Designing a minibinder for a glycosyltransferase 2-like domain-containing protein

The target is a glycosyltransferase 2-like domain-containing protein, or possibly one domain of it: MSVVIPTLPANDHEQVVTDLRNQTMTAFEVVVVDDAKLDICEARNAGIEAATADTIALTDDDCRPPHDWVAQADEALSDGDAICIEGSVEGGRTYHGEGLYVGCNLVFDRETALSVGGFDSEYAGWRDDTEFGWRMESHGTCRYDPNLLMYHPDRTRATIDDEKEARLRREYPARYRERIVPHTTVGRVNDWLWRRGFWNTVDRVRYVGGRR

The starting binder is: MIYFKILLPVEDLRKFSRDEVREFIAENLGYPFRFDLIPSGKNYVLTVEDIDDAYEARMRVKRRLLEKAA

Co-folded model of the target and the binder:
Amino acid sequence: MSVVIPTLPANDHEQVVTDLRNQTMTAFEVVVVDDAKLDICEARNAGIEAATADTIALTDDDCRPPHDWVAQADEALSDGDAICIEGSVEGGRTYHGEGLYVGCNLVFDRETALSVGGFDSEYAGWRDDTEFGWRMESHGTCRYDPNLLMYHPDRTRATIDDEKEARLRREYPARYRERIVPHTTVGRVNDWLWRRGFWNTVDRVRYVGGRR
Amino acid sequence: MIYFKILLPVEDLRKFSRDEVREFIAENLGYPFRFDLIPSGKNYVLTVEDIDDAYEARMRVKRRLLEKAA
């Protein structure tokens, strides 16, 4: 198991390092990338390349891994049929698995991640993790594991980047419609109508509403 | 055993040979720490066992090395 943490020289990451020292599993490596010249995608890719284990567990410098996080990450791929696992996120930010791949809690096969080209800097700072996960889905089984939990206490969210969002929609129109549209205002209206049976008589769009 | 890996960009250290970088790390890391320095692509990969305050010592050594190279 190799844990990869992208950071910056100015960022304080002592807490995540302390949490990793206190894991129930003690046989793993931690790759810290703190190069100010690299974007988040380049930093993650550099860590994946420098890793020596077959399995990568990815978190961020402002996260708090639970005591069993490395053990849960190791178990998540132990069945041998998945190449990428997304976990859950709690605290100031929340995520409960909808195929969007939050970069603070991912576990994946190293060689497969390198073969798909790693994280794409065209998405650096917005949707870089989602776009990576969707490329992994084209190369093998990917799943959500709710037992793989990460705490993210900071409520600050990344700034929305309309150009990168439009690029994601253009490059992945089917996945975007299936997974992102249901969480918009339009998706909520469709789900509301669906629960009242409205689409039973007007199902020409063939849209499978939001997942719940 | 937990191992920490820290990346040192080769380009930032182009003033120094690998042996000079290794010697600087050995002098500044201190006695109880064991380390490996292995080139990997655009970086030297500094690997140190997590014994006592080994991580903090590595970050201190990296900072001093980059300042010297600046």

Every structure and binding outcome here is a computational prediction, and none comes from an assay.

The first design makes the substitution K5Y, and predicted binding is weaker. Lys5, on the binder's first strand, lies against the target's Glu29 and Val31, forms a salt bridge with Glu29 and hydrogen bonds to Thr52. Tyrosine keeps the backbone pairing with the target's strand and still hydrogen bonds to Glu29, but gives up the salt bridge and the Thr52 bond. A neutral ring probably suits this acidic spot less well. The starting binder remains the template, the design on which new substitutions are made.

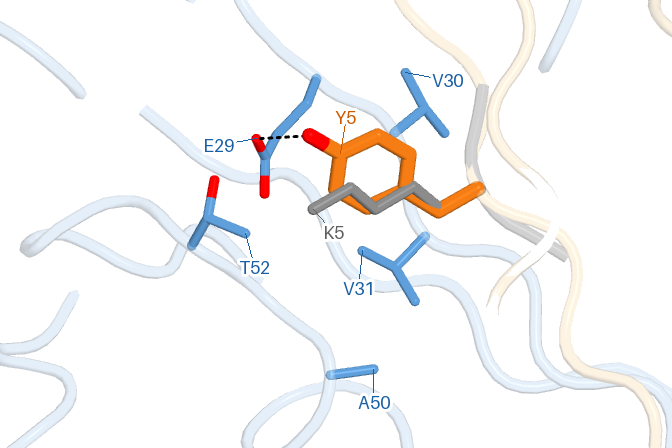
K5Y near the target's Glu29, Val31 and Thr52, with the old side chain gray, the new one orange and target residues blue. Here and below, any dashes link polar atoms that lie close in one sampled model; the discussion ignores those that don't recur across predictions.

With Y55H, predicted binding is about the same. Tyr55, on the binder's second helix, hydrogen bonds to the target's His13 and rests against His13 and Val17. Histidine does all this and also touches Val32, so either polar ring seems adequate. The template keeps tyrosine.

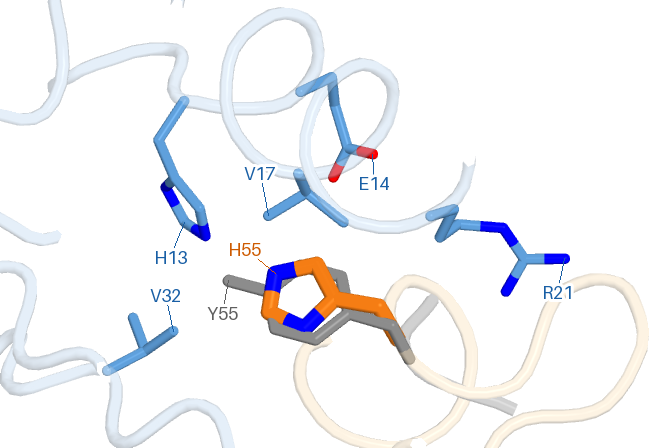
Y55H with the target's His13, Val17 and Val32.

The double substitution M1F/F4R makes predicted binding much weaker. In the template, Met1 has a backbone hydrogen bond to the target's Thr26, and Phe4 sits against the target's Val17 and Val30. The variant cannot be placed reliably on the target. A charge among those valines is plausibly costly, but the two substitutions cannot be separated here.

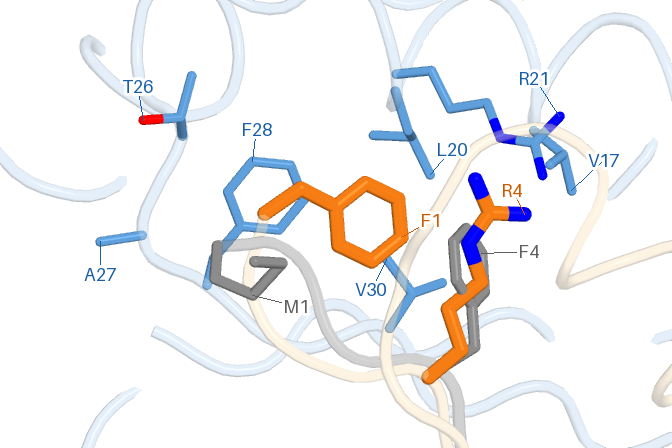
M1F/F4R laid onto the template's pose, near the target's Val17, Thr26 and Val30.

I2W gives weaker predicted binding. The binder's Ile2 nestles against the target's Arg21 and Phe28, with a backbone hydrogen bond to Thr26. Tryptophan keeps the side-chain contacts and reaches Val30, but the hydrogen bond disappears. The large ring may fit this site less comfortably than isoleucine.

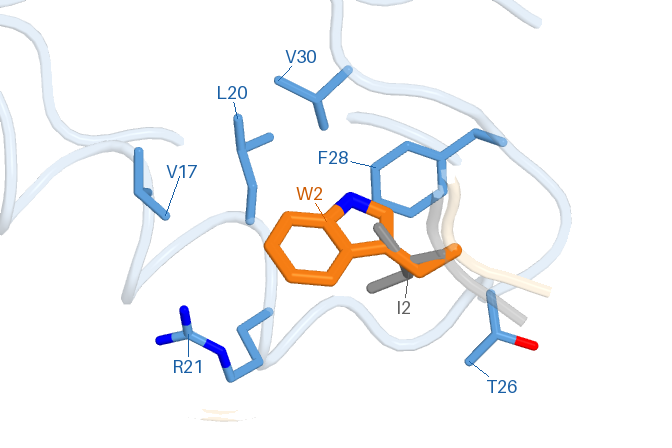
I2W among the target's Arg21, Thr26, Phe28 and Val30.

Predicted binding is much stronger with M1G. Glycine gives up Met1's backbone bond and only grazes the target's Thr26, Ala27 and Phe28. Elsewhere, the binder's Ile51 comes against the target's Val32, and Arg58 replaces Lys62 as the binder's salt-bridge partner for the target's Asp34. A small, flexible first residue may let the binder settle better. This design becomes the template.

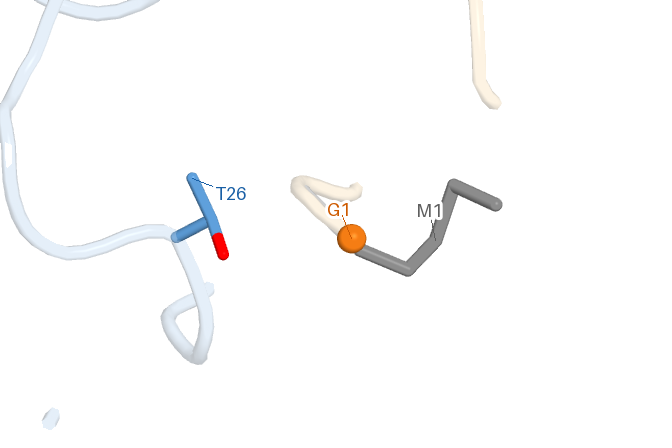
M1G beside the target's Thr26.

Next comes I51Y, and predicted binding is much weaker. Ile51, in a binder loop, touches the target's Val32, whereas tyrosine finds no lasting partner. The bridge to the target's Asp34 reverts from Arg58 to Lys62, and the binder's Asp12 moves near the like-charged target Asp35. In this setting, the larger side chain seems to disturb the fit.

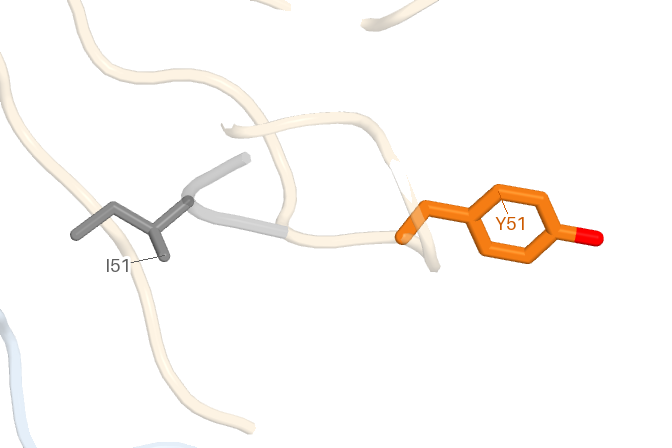
I51Y, with the old binder laid onto the new pose and no target residue close enough to draw.

P39E yields stronger predicted binding. Neither proline nor glutamate at this binder loop position makes a persistent contact with the target, and the only contact change is that the binder's Tyr55 stops leaning on the target's His13. The contacts do not explain the gain. Glu39 joins Gly1 in the template.

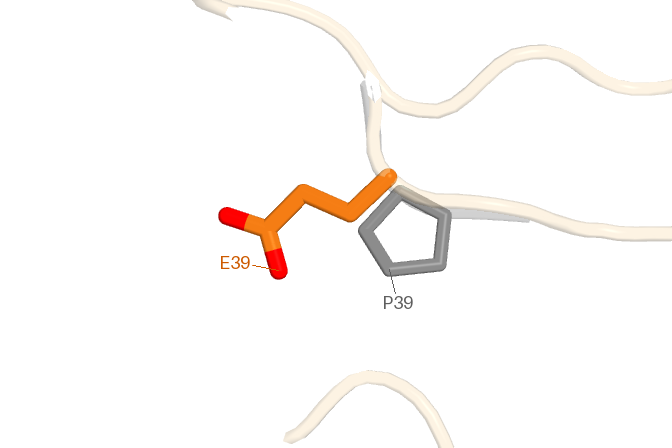
P39E, with no target residue close enough to draw.

For K5F/Y55D, predicted binding is much weaker. The binder adopts a different pose: residue 5 leaves the target's Glu29 and Val31 for Val17 and Val30, while residue 55 leaves His13 for Thr52. Losing the lysine's salt bridge may contribute, as with K5Y, but neither substitution can be blamed alone.

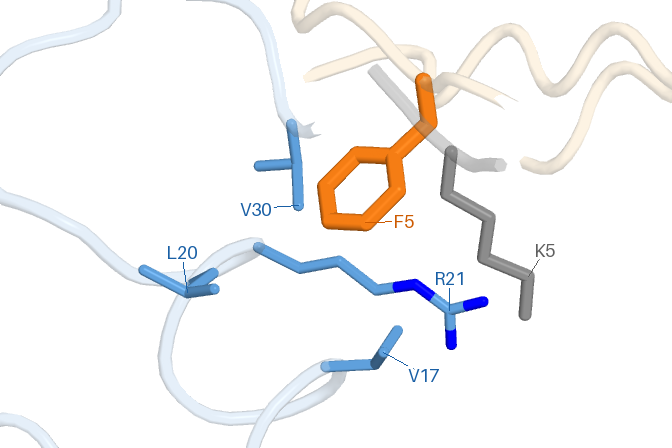
K5F, with the old binder laid onto the new pose, near the target's Val17, Arg21 and Val30.

I51Y is tried again, now alongside Glu39, and predicted binding is much weaker. Once more the contact with the target's Val32 goes, and Lys62 takes over from Arg58 at the target's Asp34. The binder's Tyr55 gains contact with the target's His13 and Val17, evidently without making up the difference.

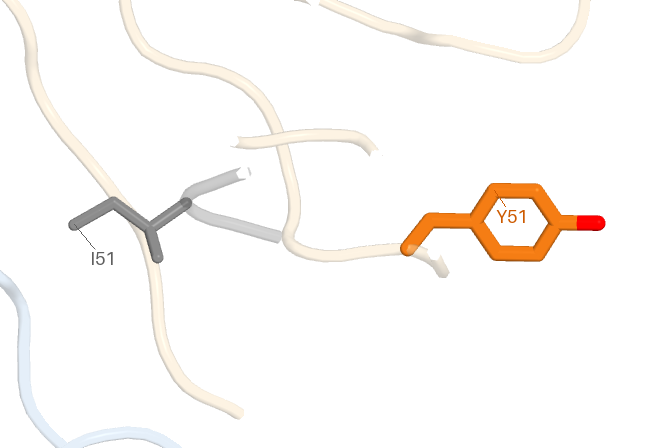
I51Y, with the old binder laid onto the new pose and no target residue near enough to show.

Y3D leaves predicted binding essentially unchanged. The binder's Tyr3 pairs with the target's Phe28 and Val30 through its backbone. Aspartate keeps the Val30 bond, while the Phe28 bond and the neighboring bond from the binder's Ile2 to the target's Thr26 lapse. This end of the strand appears to tolerate some fraying.

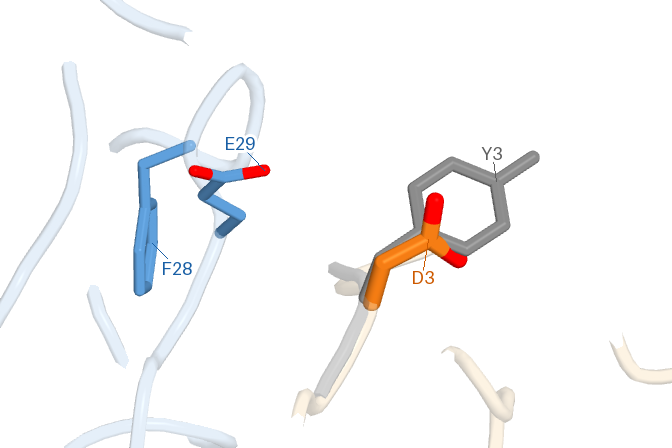
Y3D beside the target's Phe28 and Glu29.

With Y3R, predicted binding also holds level. The same backbone bonds are kept and lost, and the binder's Lys5 adds a hydrogen bond to the backbone of the target's Ala50. Since opposite charges fare alike, position 3 probably contributes mainly through its backbone. Tyr3 stays in the template.

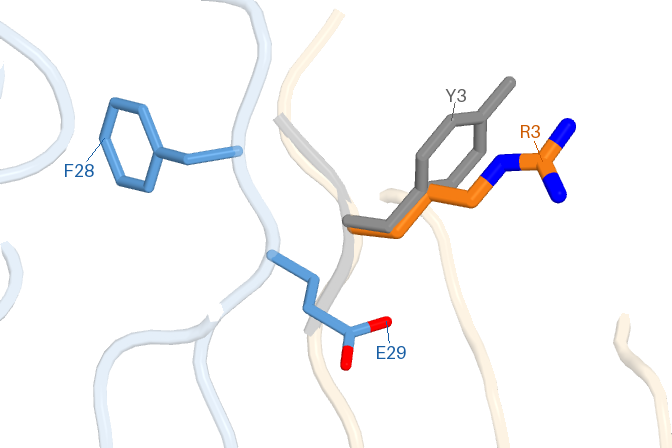
Y3R beside the target's Phe28 and Glu29.

Combining I2T/Y3I leads to much weaker predicted binding. The backbone bonds survive and the new Ile3 touches the target's Glu29, but Thr2 lies only against the target's Phe28, no longer against Arg21 and Thr26. Farther off, the binder's Val45 and Ile51 lose the target's Ala50 and Val32. Given the tolerance at position 3, the smaller, polar threonine is the likelier cause, though it is not tested alone.

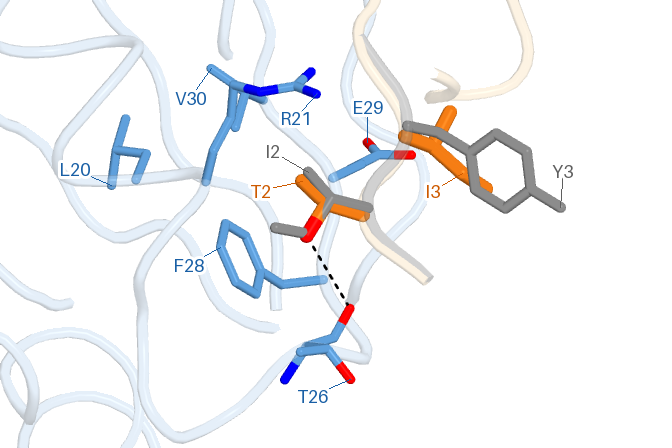
I2T/Y3I near the target's Arg21, Thr26, Phe28 and Glu29.

F4Y adds just a hydroxyl, and predicted binding is much weaker. In this template, Phe4 lies against the target's Val17, Arg21 and Val30. Tyrosine keeps the valines but loses Arg21, and the binder's Val45 and Ile51 lose their hydrophobic contacts, although salt bridges form elsewhere. The largely greasy patch seems to have little room for a polar tip.

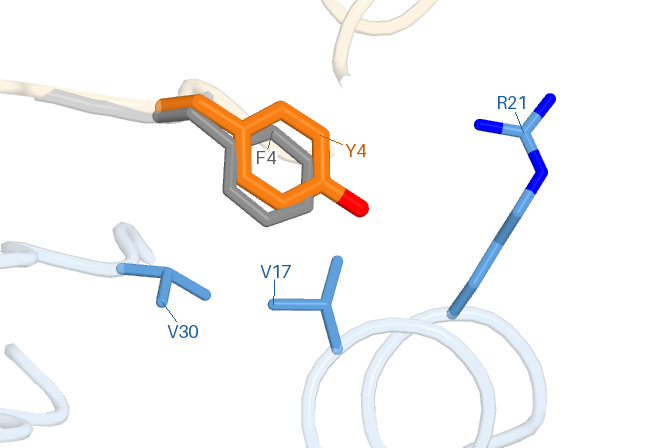
F4Y against the target's Val17, Arg21 and Val30.

Predicted binding is much weaker for P9I. Pro9, on the binder's first strand, only brushes the target's Asp35, yet with isoleucine no dependable binding mode emerges. So light a contact does not account for this, and proline may instead be shaping the binder's own backbone.

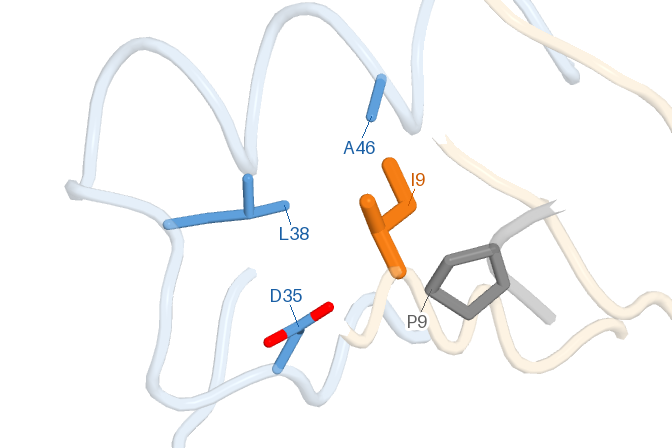
P9I near the target's Asp35, Leu38 and Ala46.

With I38T/I51Y, predicted binding is stronger. Ile38, in a binder loop, has no regular target contact, but threonine settles against the target's Glu49 and Ala50. The binder's Ser40 gains a backbone hydrogen bond with Glu49, and Lys5 bonds to Ala50's backbone. Tyr51 again loses the target's Val32. Because I51Y alone does much worse on this same template, the gain points to Thr38, which may let the loop approach the target's helix. Whether tyrosine helps in its company is unknown. Both substitutions enter the template.

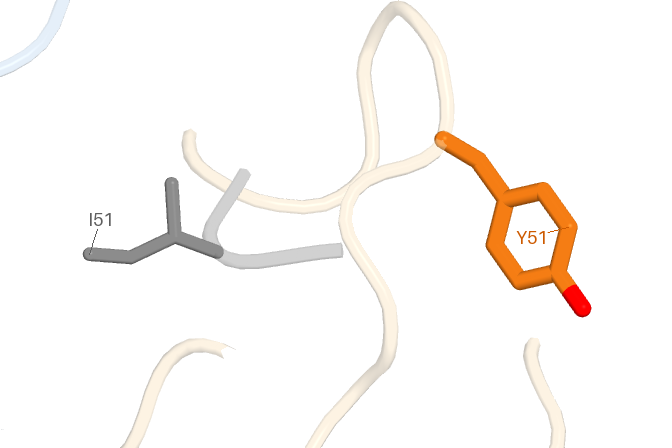
I51Y from I38T/I51Y, with the old binder laid onto the new pose and no target residue close enough to draw.

Y3R/F4Y results in weaker predicted binding. Arg3 retains the backbone pairing, but Tyr4 keeps only the target's Val30 and loses Val17, while the binder's Val45 leaves the target's Ala50. The earlier single substitutions suggest that F4Y is responsible, although they were made on a different template.

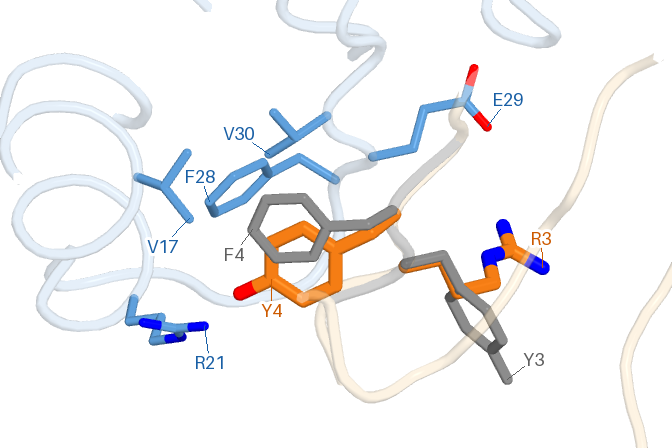
Y3R/F4Y near the target's Val17, Phe28, Glu29 and Val30.

M59W makes predicted binding much weaker. At this position on the binder's second helix, methionine and tryptophan both merely skim the target's Asp34. The binder's Thr38, however, loses the target's Glu49 and Ala50, even as Ser40 makes new contacts there. The bulky ring may shift how the binder sits.

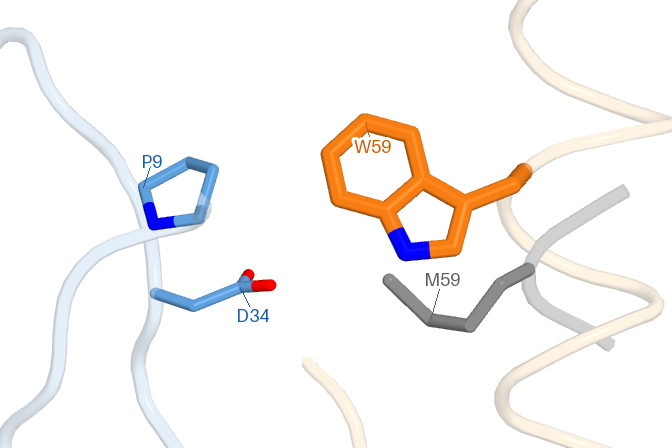
M59W, with the old binder laid onto the new pose, near the target's Pro9 and Asp34.

The best design overall carries M1G/I38T/P39E/I51Y. Its modelled interface is confident, and its predicted binding is much stronger than that of the starting binder: GIYFKILLPVEDLRKFSRDEVREFIAENLGYPFRFDLTESGKNYVLTVEDYDDAYEARMRVKRRLLEKAA

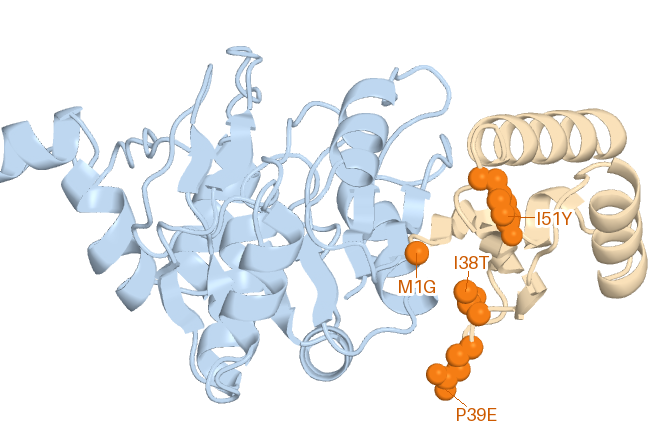
The final complex, with the target pale blue, the binder pale orange and the side chains that differ from the start as orange spheres.

For this target, the predictions favor a binder strand that pairs its backbone with the target's stretch from Thr26 to Val32. Along that strand, they favor isoleucine at position 2 against the target's Arg21 and Phe28, phenylalanine at 4 against Val17 and Val30, and lysine at 5 for Glu29 and Thr52. Position 3 accepts either charge. The binder's Leu7, never varied, covers the target's Val33, Ala46 and Ala50.

Around this strand, the predictions favor glycine at binder position 1, glutamate at 39, threonine at 38 beside the target's Glu49 and Ala50, and a polar ring at 55 for the target's His13. Untested salt bridges link the binder's Asp12, Asp50 and Lys62 to the target's Lys37, Arg21 and Asp34, respectively. The predictions count against tryptophan at binder positions 2 or 59, a polar group at 4, an aromatic ring at 5, isoleucine in place of Pro9, and tyrosine at 51 without Thr38.